# Shaping a nanobody against a Streptomyces YlxR protein

The target, a YlxR family protein from Streptomyces (possibly one domain of it): MSGRTRVQACPERTCIGCRQRSARDDLLRAVVIEGRCVPDPRGTLPGRGAYVHPVPACYELAVRRRAFPRAYRTQGPLDTGELARLIGRAEAQETHQT

The starting binder, a nanobody, numbered sequentially like the target: QVQLQESGGGLVQAGGSLRLSCAASGSISRIVGMGWYRQAPGKEREFVATIMPSGKTFYADSVKGRFTISRDNAKNTVYLQMNSLKPEDTAVYYCAVLLRGGGDGGLLTWYWGQGTQVTVSS

Folding the sequences together gives this model.
């Protein structure tokens, strides 16, 4: 019997930075496409996902611990620049207009 | 669209306390996290603290144990209680809100307040 239930309010995933289980909605999913770690904020891209809190502390821990290559089981260079810009671009979004 | 209003900054002696507030209004149902960044003159803006929808909190190492972030979900207001302030805490403090899937079609987007000055004199 492999059913689902609505009893769980929110699915959980492990943040690869701080290594804590957290509500999926607290986490940013990212997948690897052609050697690039691509942010997947809506969770719609296919492939193996890695999850990280979208805060600098968890991103930096993941980089320092080499968690992204480990999560994706890749040996070659992995470009996390898109993800870093998304998390680190917190200051780049200073406008308040649409 | 999210609008942010900060308050609570000011001048305080070293060892003192301040409490910052930031009220968010507008399209607030997609807020992923609310937090604070700060920028001292001549330095890059740096992370201070964030609180996630689940209530989980994150702090920069330089403020752990001295600062406490909290949120009033009914008012969509985030607070930063700053205790044991040091001169190196002097900065403009910016409220920041991260939205999931906002008006930009599915990317996480940061929105910023205008900033509130905190000055800690020795």
């Amino acid at each position: 019997m492999s059913g689902r239930t609505r009893v769980q309010a929110c699915p959980e995933r492990t943040c690869i930075g701080c290594r804590q289980r957290s509500a999926r909605d607290d986490l940013l999913r990212a997948v690897v496409i052609e050697g690039r770690c691509v942010p997947d904020p809506r969770g719609t891209l296919p492939g193996r996902g890695a999850y990280v809190h979208p805060v600098p502390a968890c991103y930096e821990l993941a980089v320092r611990r080499r968690a992204f290559p480990r999560a994706y089981r890749t040996q070659g260079p992995l470009d996390t620049g898109e993800l870093a810009r998304l998390i680190g671009r917190a200051e780049a979004q200073e406008t308040h207009q649409t | 669209q999210v609008q942010l209003q900060e308050s609570g900054g000011g001048l305080v002696q070293a060892g003192g306390s301040l409490r910052l507030s930031c009220a968010a209004s507008g399209s607030i149902s997609r807020i992923v996290g609310m937090g604070w960044y700060r920028q001292a003159p001549g330095k890059e803006r740096e992370f201070v603290a964030t609180i996630m929808p689940s209530g989980k909190t994150f702090y920069a190492d330089s403020v752990k144990g001295r600062f406490t972030i909290s949120r009033d979900n009914a008012k969509n207001t985030v607070y930063l209680q700053m205790n044991s302030l040091k001169p190196e805490d002097t900065a403009v403090y910016y409220c920041a809100v991260l939205l999931r899937g906002g008006g930009d079609g599915g990317l996480l987007t940061w929105y910023w307040g205008q900033g509130t000055q905190v000055t800690v004199s020795s």

The nanobody's CDR2 loop meets the target's Asp26 and the stretch from His53 to Cys58. CDR3 reaches across the target's Leu28 and Pro41 to the helix bearing Leu86, with framework residues at the edges. Every structure and effect on binding here is computed, not measured.

Each step mutates the incumbent, the best binder so far.

## 1. Ile28 and Leu107

We change isoleucine 28 to leucine and leucine 107 to valine. Ile28 has no stable contact, and Leu107 grazes the target's Pro41. Scoring the pair suggests better binding, and both carry forward. Neither position changes its contacts, leaving the gain unexplained.

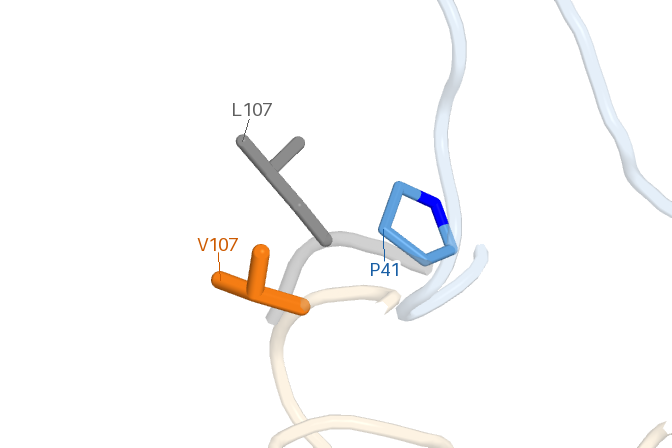
Leucine 107 to valine by the target's Pro41, with the old side chain gray, the new orange and the target blue. Throughout, dashed lines are the polar contacts of just the one model drawn; the text goes by what most predictions agree on, which may be fewer bonds.

## 2. Phe58

Phe58 rests on the target's His53, Val55 and Cys58. Changing phenylalanine 58 to asparagine seems to hurt predicted binding badly. No reliable pose emerges, probably because a small polar amide cannot replace a ring on this largely nonpolar patch.

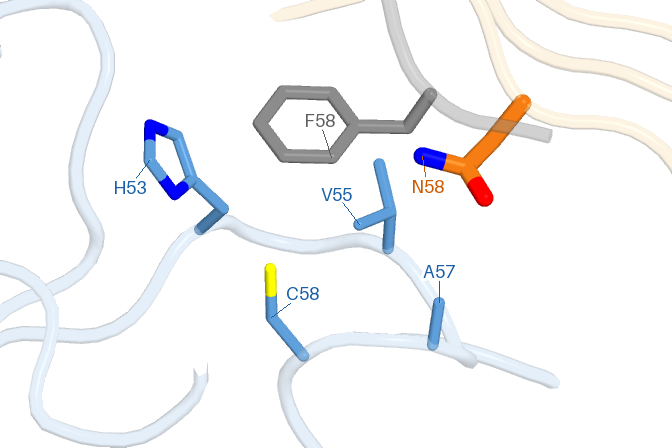
Phenylalanine 58 to asparagine, with the target's His53, Val55 and Cys58.

## 3. Val32 and Met52

Next come valine 32 to phenylalanine and methionine 52 to leucine. Val32 brushes the target's Pro54, while Met52 lies against its Asp26, His53 and Pro54. Predicted binding improves greatly, making this the incumbent.

The binder repositions: Phe32 reaches the target's Pro41, Leu52 keeps methionine's partners, and the binder's Arg30 forms a salt bridge with the target's Asp25. The larger ring plausibly fills unused space, though either mutation could be responsible.

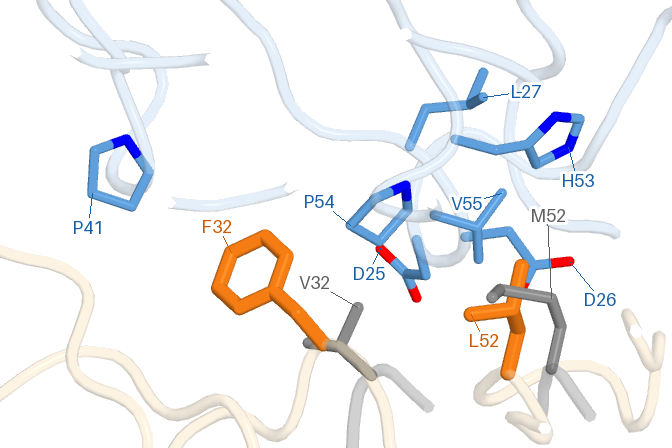
Valine 32 to phenylalanine and methionine 52 to leucine, with the target's Asp26, Pro41, His53 and Pro54.

## 4. Ser54 and Gly106

We try serine 54 to arginine with glycine 106 to tyrosine. Ser54 hydrogen-bonds to the target's Asp26, and Gly106 skims its Pro41 and Arg42. Here the pair lowers predicted binding.

Tyr106 hydrogen-bonds to Arg42, and Arg54 pairs with the target's Asp25, but the binder's Arg30 loses its bridge there. The new salt bridge may merely displace the old one.

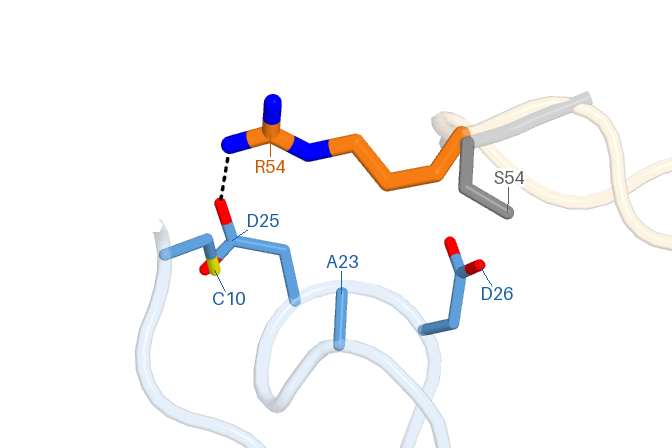
Serine 54 to arginine, with the target's Asp25 and Asp26.

## 5. Leu52 and Pro53

The mutations are leucine 52 to phenylalanine and proline 53 to isoleucine. Leu52 contacts the target's Asp26, His53 and Pro54; Pro53 sits on its Asp25 and Asp26. Scoring suggests much poorer binding.

Phe52 adds the target's Val55, but Ile53 keeps only a faint touch on Asp26, and the Arg30 bridge breaks. Extra bulk or the loss of proline's rigidity may unsettle the loop.

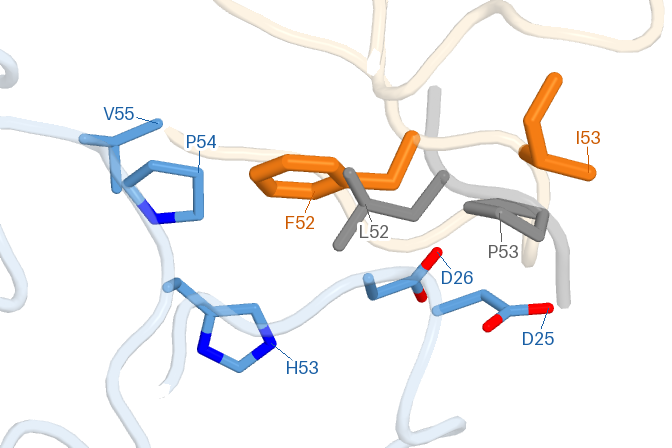
Leucine 52 to phenylalanine and proline 53 to isoleucine, with the target's Asp25, Asp26 and His53 to Val55.

## 6. Phe58

Changing phenylalanine 58 to tyrosine adds a hydroxyl to the ring covering the target's His53, Val55 and Cys58. It seems to hurt predicted binding severely.

Tyr58 hydrogen-bonds to His53 but leaves Cys58, and the binder loses its Arg30 bridge and Phe32's contact with Pro41. Taken with asparagine, this suggests the patch prefers a wholly nonpolar side chain.

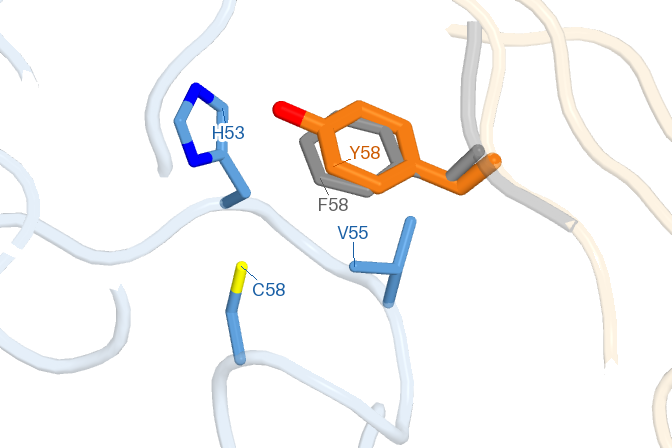
Phenylalanine 58 to tyrosine, with the target's His53, Val55 and Cys58.

## 7. Arg100

Arg100 lies against the target's Pro41 and Arg42. With arginine 100 to phenylalanine, predicted binding improves, and the mutation joins the incumbent.

The ring keeps both partners, while the binder's Leu98 gains the target's Pro54 and Leu86, and its Thr109 hydrogen-bonds to the backbone of the target's Gln93. Phenylalanine likely preserves the packing while removing a positive charge beside Arg42.

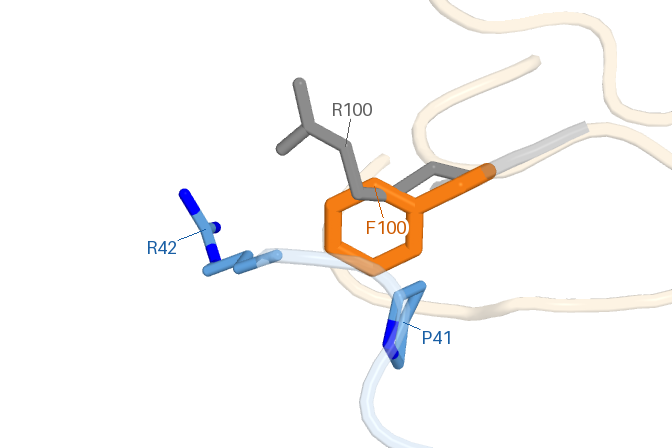
Arginine 100 to phenylalanine, with the target's Pro41 and Arg42.

## 8. Leu52 and Phe58

We combine leucine 52 to tryptophan with phenylalanine 58 to tyrosine. The original residues share the target's His53 and flank it from Asp26 to Cys58. Here predicted binding drops sharply, with no trustworthy pose. Tyrosine was already costly alone, so tryptophan's share is unknown.

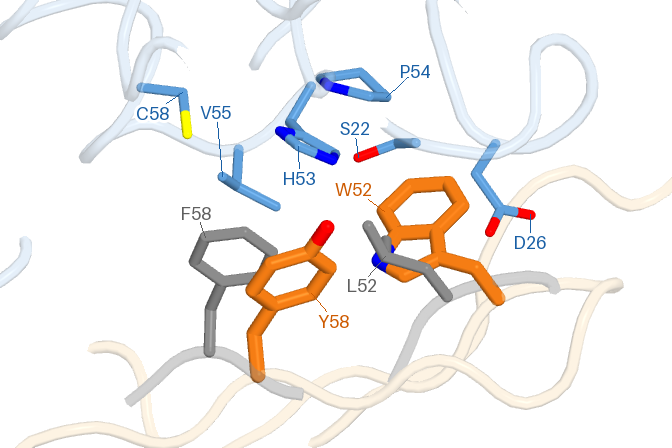
Leucine 52 to tryptophan and phenylalanine 58 to tyrosine, with the target's Asp26, His53 to Val55 and Cys58.

## 9. Phe32 and Ser54

Now come phenylalanine 32 to tyrosine and serine 54 to tryptophan. In the incumbent, Phe32 nestles against the target's Leu27, Leu28 and Pro41, and Ser54 bonds to its Asp26. Scoring suggests far poorer binding, and the complex cannot be placed with confidence. A hydroxyl among nonpolar residues or a bulky ring replacing serine could each be to blame.

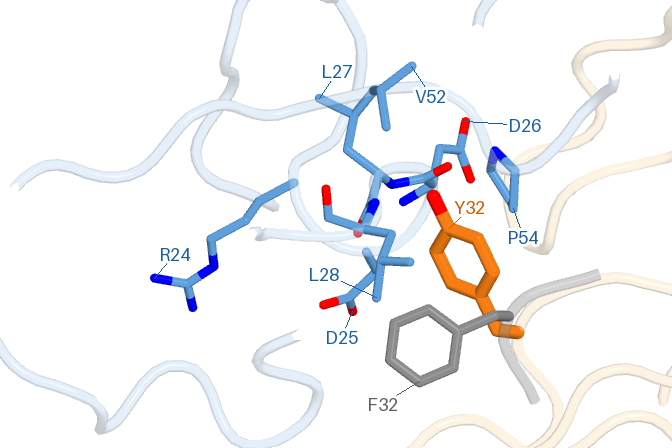
Phenylalanine 32 to tyrosine, laid onto the incumbent's pose, with the target's Leu27, Leu28 and Pro54.

## 10. Phe32 and Trp110

We change phenylalanine 32 to leucine, at the target's Leu27, Leu28 and Pro41, and tryptophan 110 to methionine. Trp110 leans on the target's Ala90 and hydrogen-bonds to its Leu86 backbone. The pair seems to hurt predicted binding.

The binder moves, and both replacements make only glancing contact. They probably underfill the space, and methionine cannot donate tryptophan's hydrogen bond.

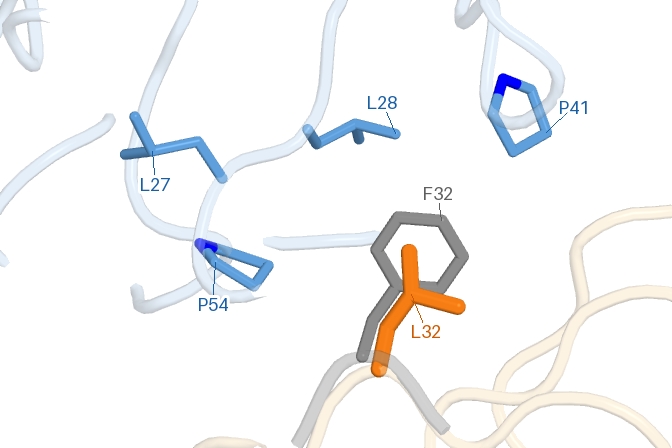
Phenylalanine 32 to leucine, with the target's Leu27, Leu28, Pro41 and Pro54.

## 11. Arg30 and Leu108

This step takes arginine 30 to phenylalanine and leucine 108 to arginine. Arg30 holds the target's Asp25, while Leu108 sits among its Leu28, Pro41 and Leu86. Predicted binding suffers heavily.

In the altered pose, Phe30 finds no lasting partner and Arg108 loses Leu28. Removing a salt bridge and putting charge into a greasy patch are both plausible costs.

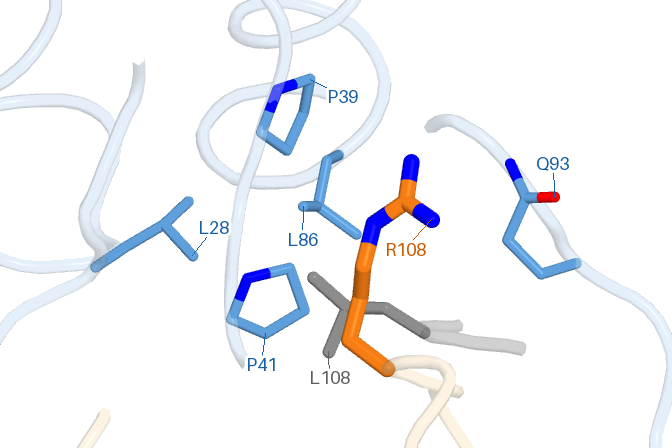
Leucine 108 to arginine, with the target's Leu28, Pro41 and Leu86.

## 12. Pro53 and Gly106

We try proline 53 to arginine and glycine 106 to threonine. Pro53 rests on the target's Asp25 and Asp26; Gly106 now has no regular partner. Here predicted binding falls steeply.

The pose changes, Thr106 grazes the target's Arg42, and the binder's Arg30 releases Asp25. Despite the nearby acids, Arg53 makes only a backbone hydrogen bond with Asp26. Proline's shape may matter more than complementary charge.

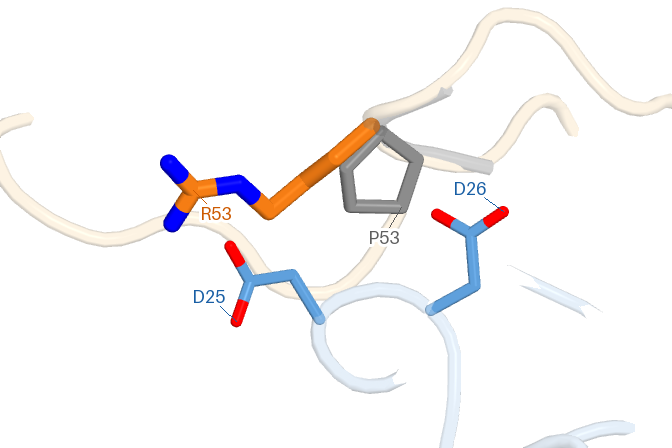
Proline 53 to arginine, with the target's Asp25 and Asp26.

## 13. Thr50 and Pro53

Proline 53 to arginine, beside the target's two aspartates, now accompanies threonine 50 to leucine. Thr50 touches the target's Val55. Scoring suggests poorer binding.

Leu50 adds the target's Pro54, but Arg53 again manages only a backbone bond, and Arg30 loosens its hold on Asp25. The repetition points toward losing proline as a cost, without isolating it.

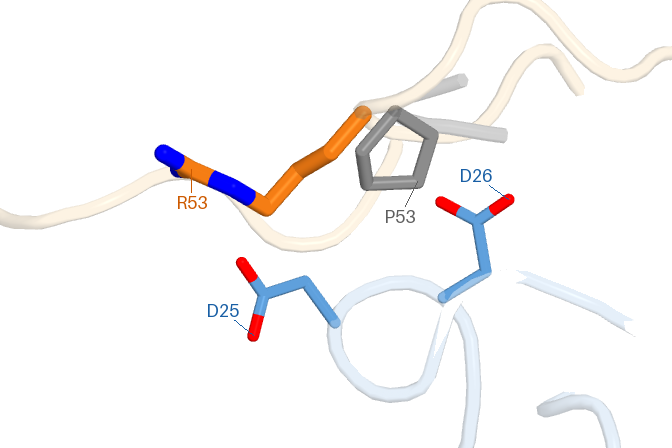
Proline 53 to arginine in this pairing, with the target's Asp25 and Asp26.

## 14. Leu52 and Gly106

We change leucine 52 to glycine and glycine 106 to isoleucine. Leu52 spans the target's Asp26, His53 and Pro54, whereas Gly106 is free. This seems to hurt predicted binding greatly.

The binder shifts, with Gly52 scarcely reaching Asp26 and Ile106 brushing the target's Arg42. Deleting leucine's side chain probably leaves a gap.

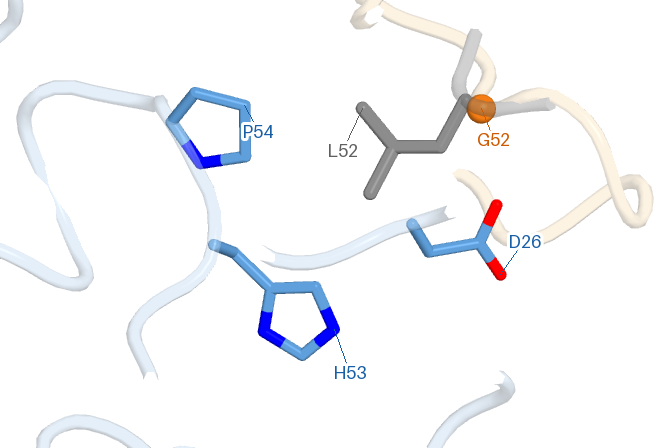
Leucine 52 to glycine, with the target's Asp26, His53 and Pro54.

## 15. Gly103

Gly103 makes no consistent target contact. With glycine 103 to aspartate, predicted binding is essentially unaffected, and the incumbent stays. Aspartate finds no partner either, suggesting an exposed position, though the binder's Thr50 and Lys56 lose contacts elsewhere.

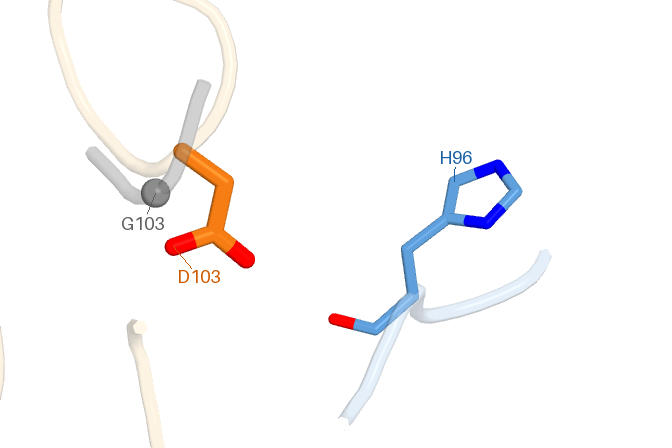
Glycine 103 to aspartate, with the target's His96.

## 16. Leu108

Leu108 fits against the target's Leu28, Pro41 and Leu86. Here leucine 108 to proline lowers predicted binding sharply.

The pose moves and Pro108 loses Leu28, as arginine did. This lone mutation suggests that being nonpolar is insufficient: leucine's reach and backbone freedom probably matter too.

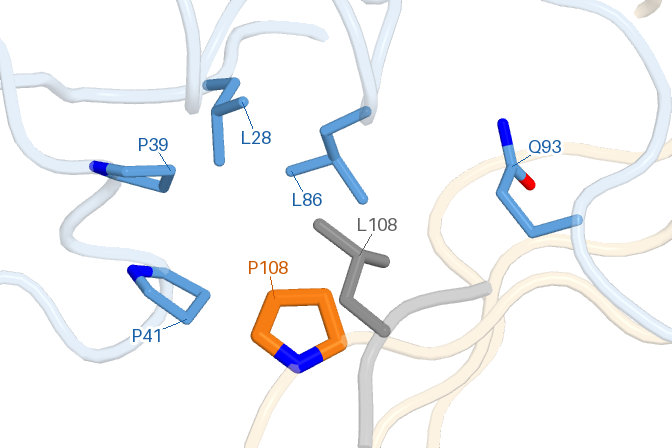
Leucine 108 to proline, with the target's Leu28, Pro41 and Leu86.

## 17. Phe32 and Leu98

We enlarge phenylalanine 32 to tryptophan and leucine 98 to phenylalanine. Phe32 meets the target's Leu27, Leu28 and Pro41; Leu98 meets its Pro54 and Leu86. Scoring suggests much poorer binding.

Trp32 adds Pro54 and a hydrogen bond to the Leu27 backbone, and Phe98 adds the target's Ile87. Yet the binder's Arg45, Pro53 and Lys56 lose contacts. An overfilled center may be lifting the edges.

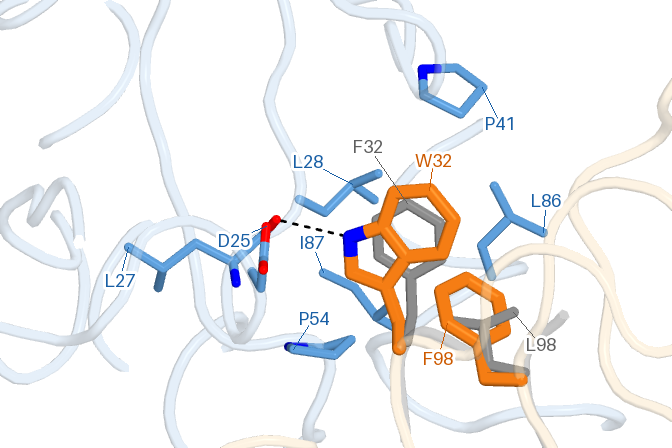
Phenylalanine 32 to tryptophan and leucine 98 to phenylalanine, with the target's Leu27, Leu28, Pro41, Pro54, Leu86 and Ile87.

## 18. Leu108 and Trp110

We pair leucine 108 to asparagine with tryptophan 110 to isoleucine. Both original residues engage the target's Leu86, with Leu108 also on its Leu28 and Pro41, and Trp110 on its Ala90. The pair seems to hurt predicted binding badly.

Asn108 disengages, Ile110 barely reaches the target, and the repositioned binder loses its Arg30 bridge. CDR3 has likely lost too much nonpolar surface.

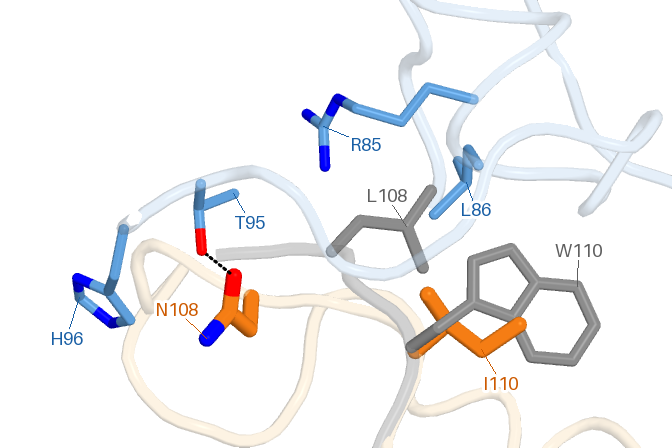
Leucine 108 to asparagine and tryptophan 110 to isoleucine, the old binder laid onto the new pose, with the target's Arg85 and Leu86.

## What this target wants

The best design comes from step 7, with a confidently modelled interface and far better predicted binding than the start. It carries Leu28, Phe32, Leu52, Phe100 and Val107.

Its sequence: QVQLQESGGGLVQAGGSLRLSCAASGSLSRIFGMGWYRQAPGKEREFVATILPSGKTFYADSVKGRFTISRDNAKNTVYLQMNSLKPEDTAVYYCAVLLFGGGDGGVLTWYWGQGTQVTVSS

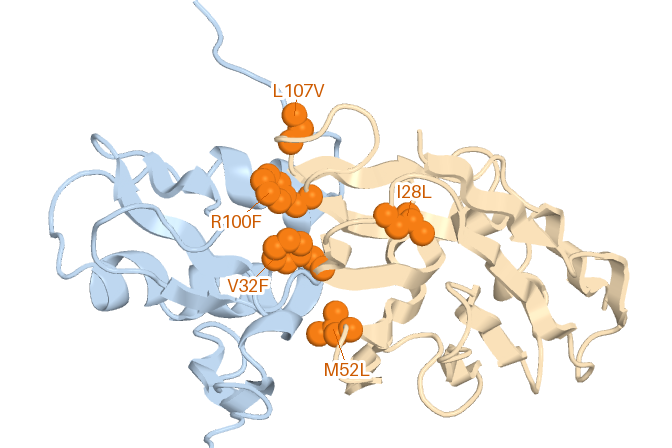
The final complex, target pale blue and binder pale orange, with side chains that differ from the start as orange spheres.

The predictions favor a closely fitted nonpolar center. The binder's Phe32, Leu98 and Leu108 cover the target's Leu27, Leu28, Pro41, Pro54 and Leu86, with Leu52 and Phe58 along its His53 stretch and an uncharged ring at binder position 100 beside its Arg42. Single mutations support Phe58, Phe100 and Leu108 most directly; the other preferences rest on pairs and contacts.

Around that center, they favor Arg30, a rigid Pro53 and a small hydrogen-bonding Ser54 facing the target's Asp25 and Asp26, and Trp110 against its helix. They disfavor polar groups at binder positions 58 and 108, shrinking or enlarging 32 and 52, and new contacts that come at the expense of the existing fit.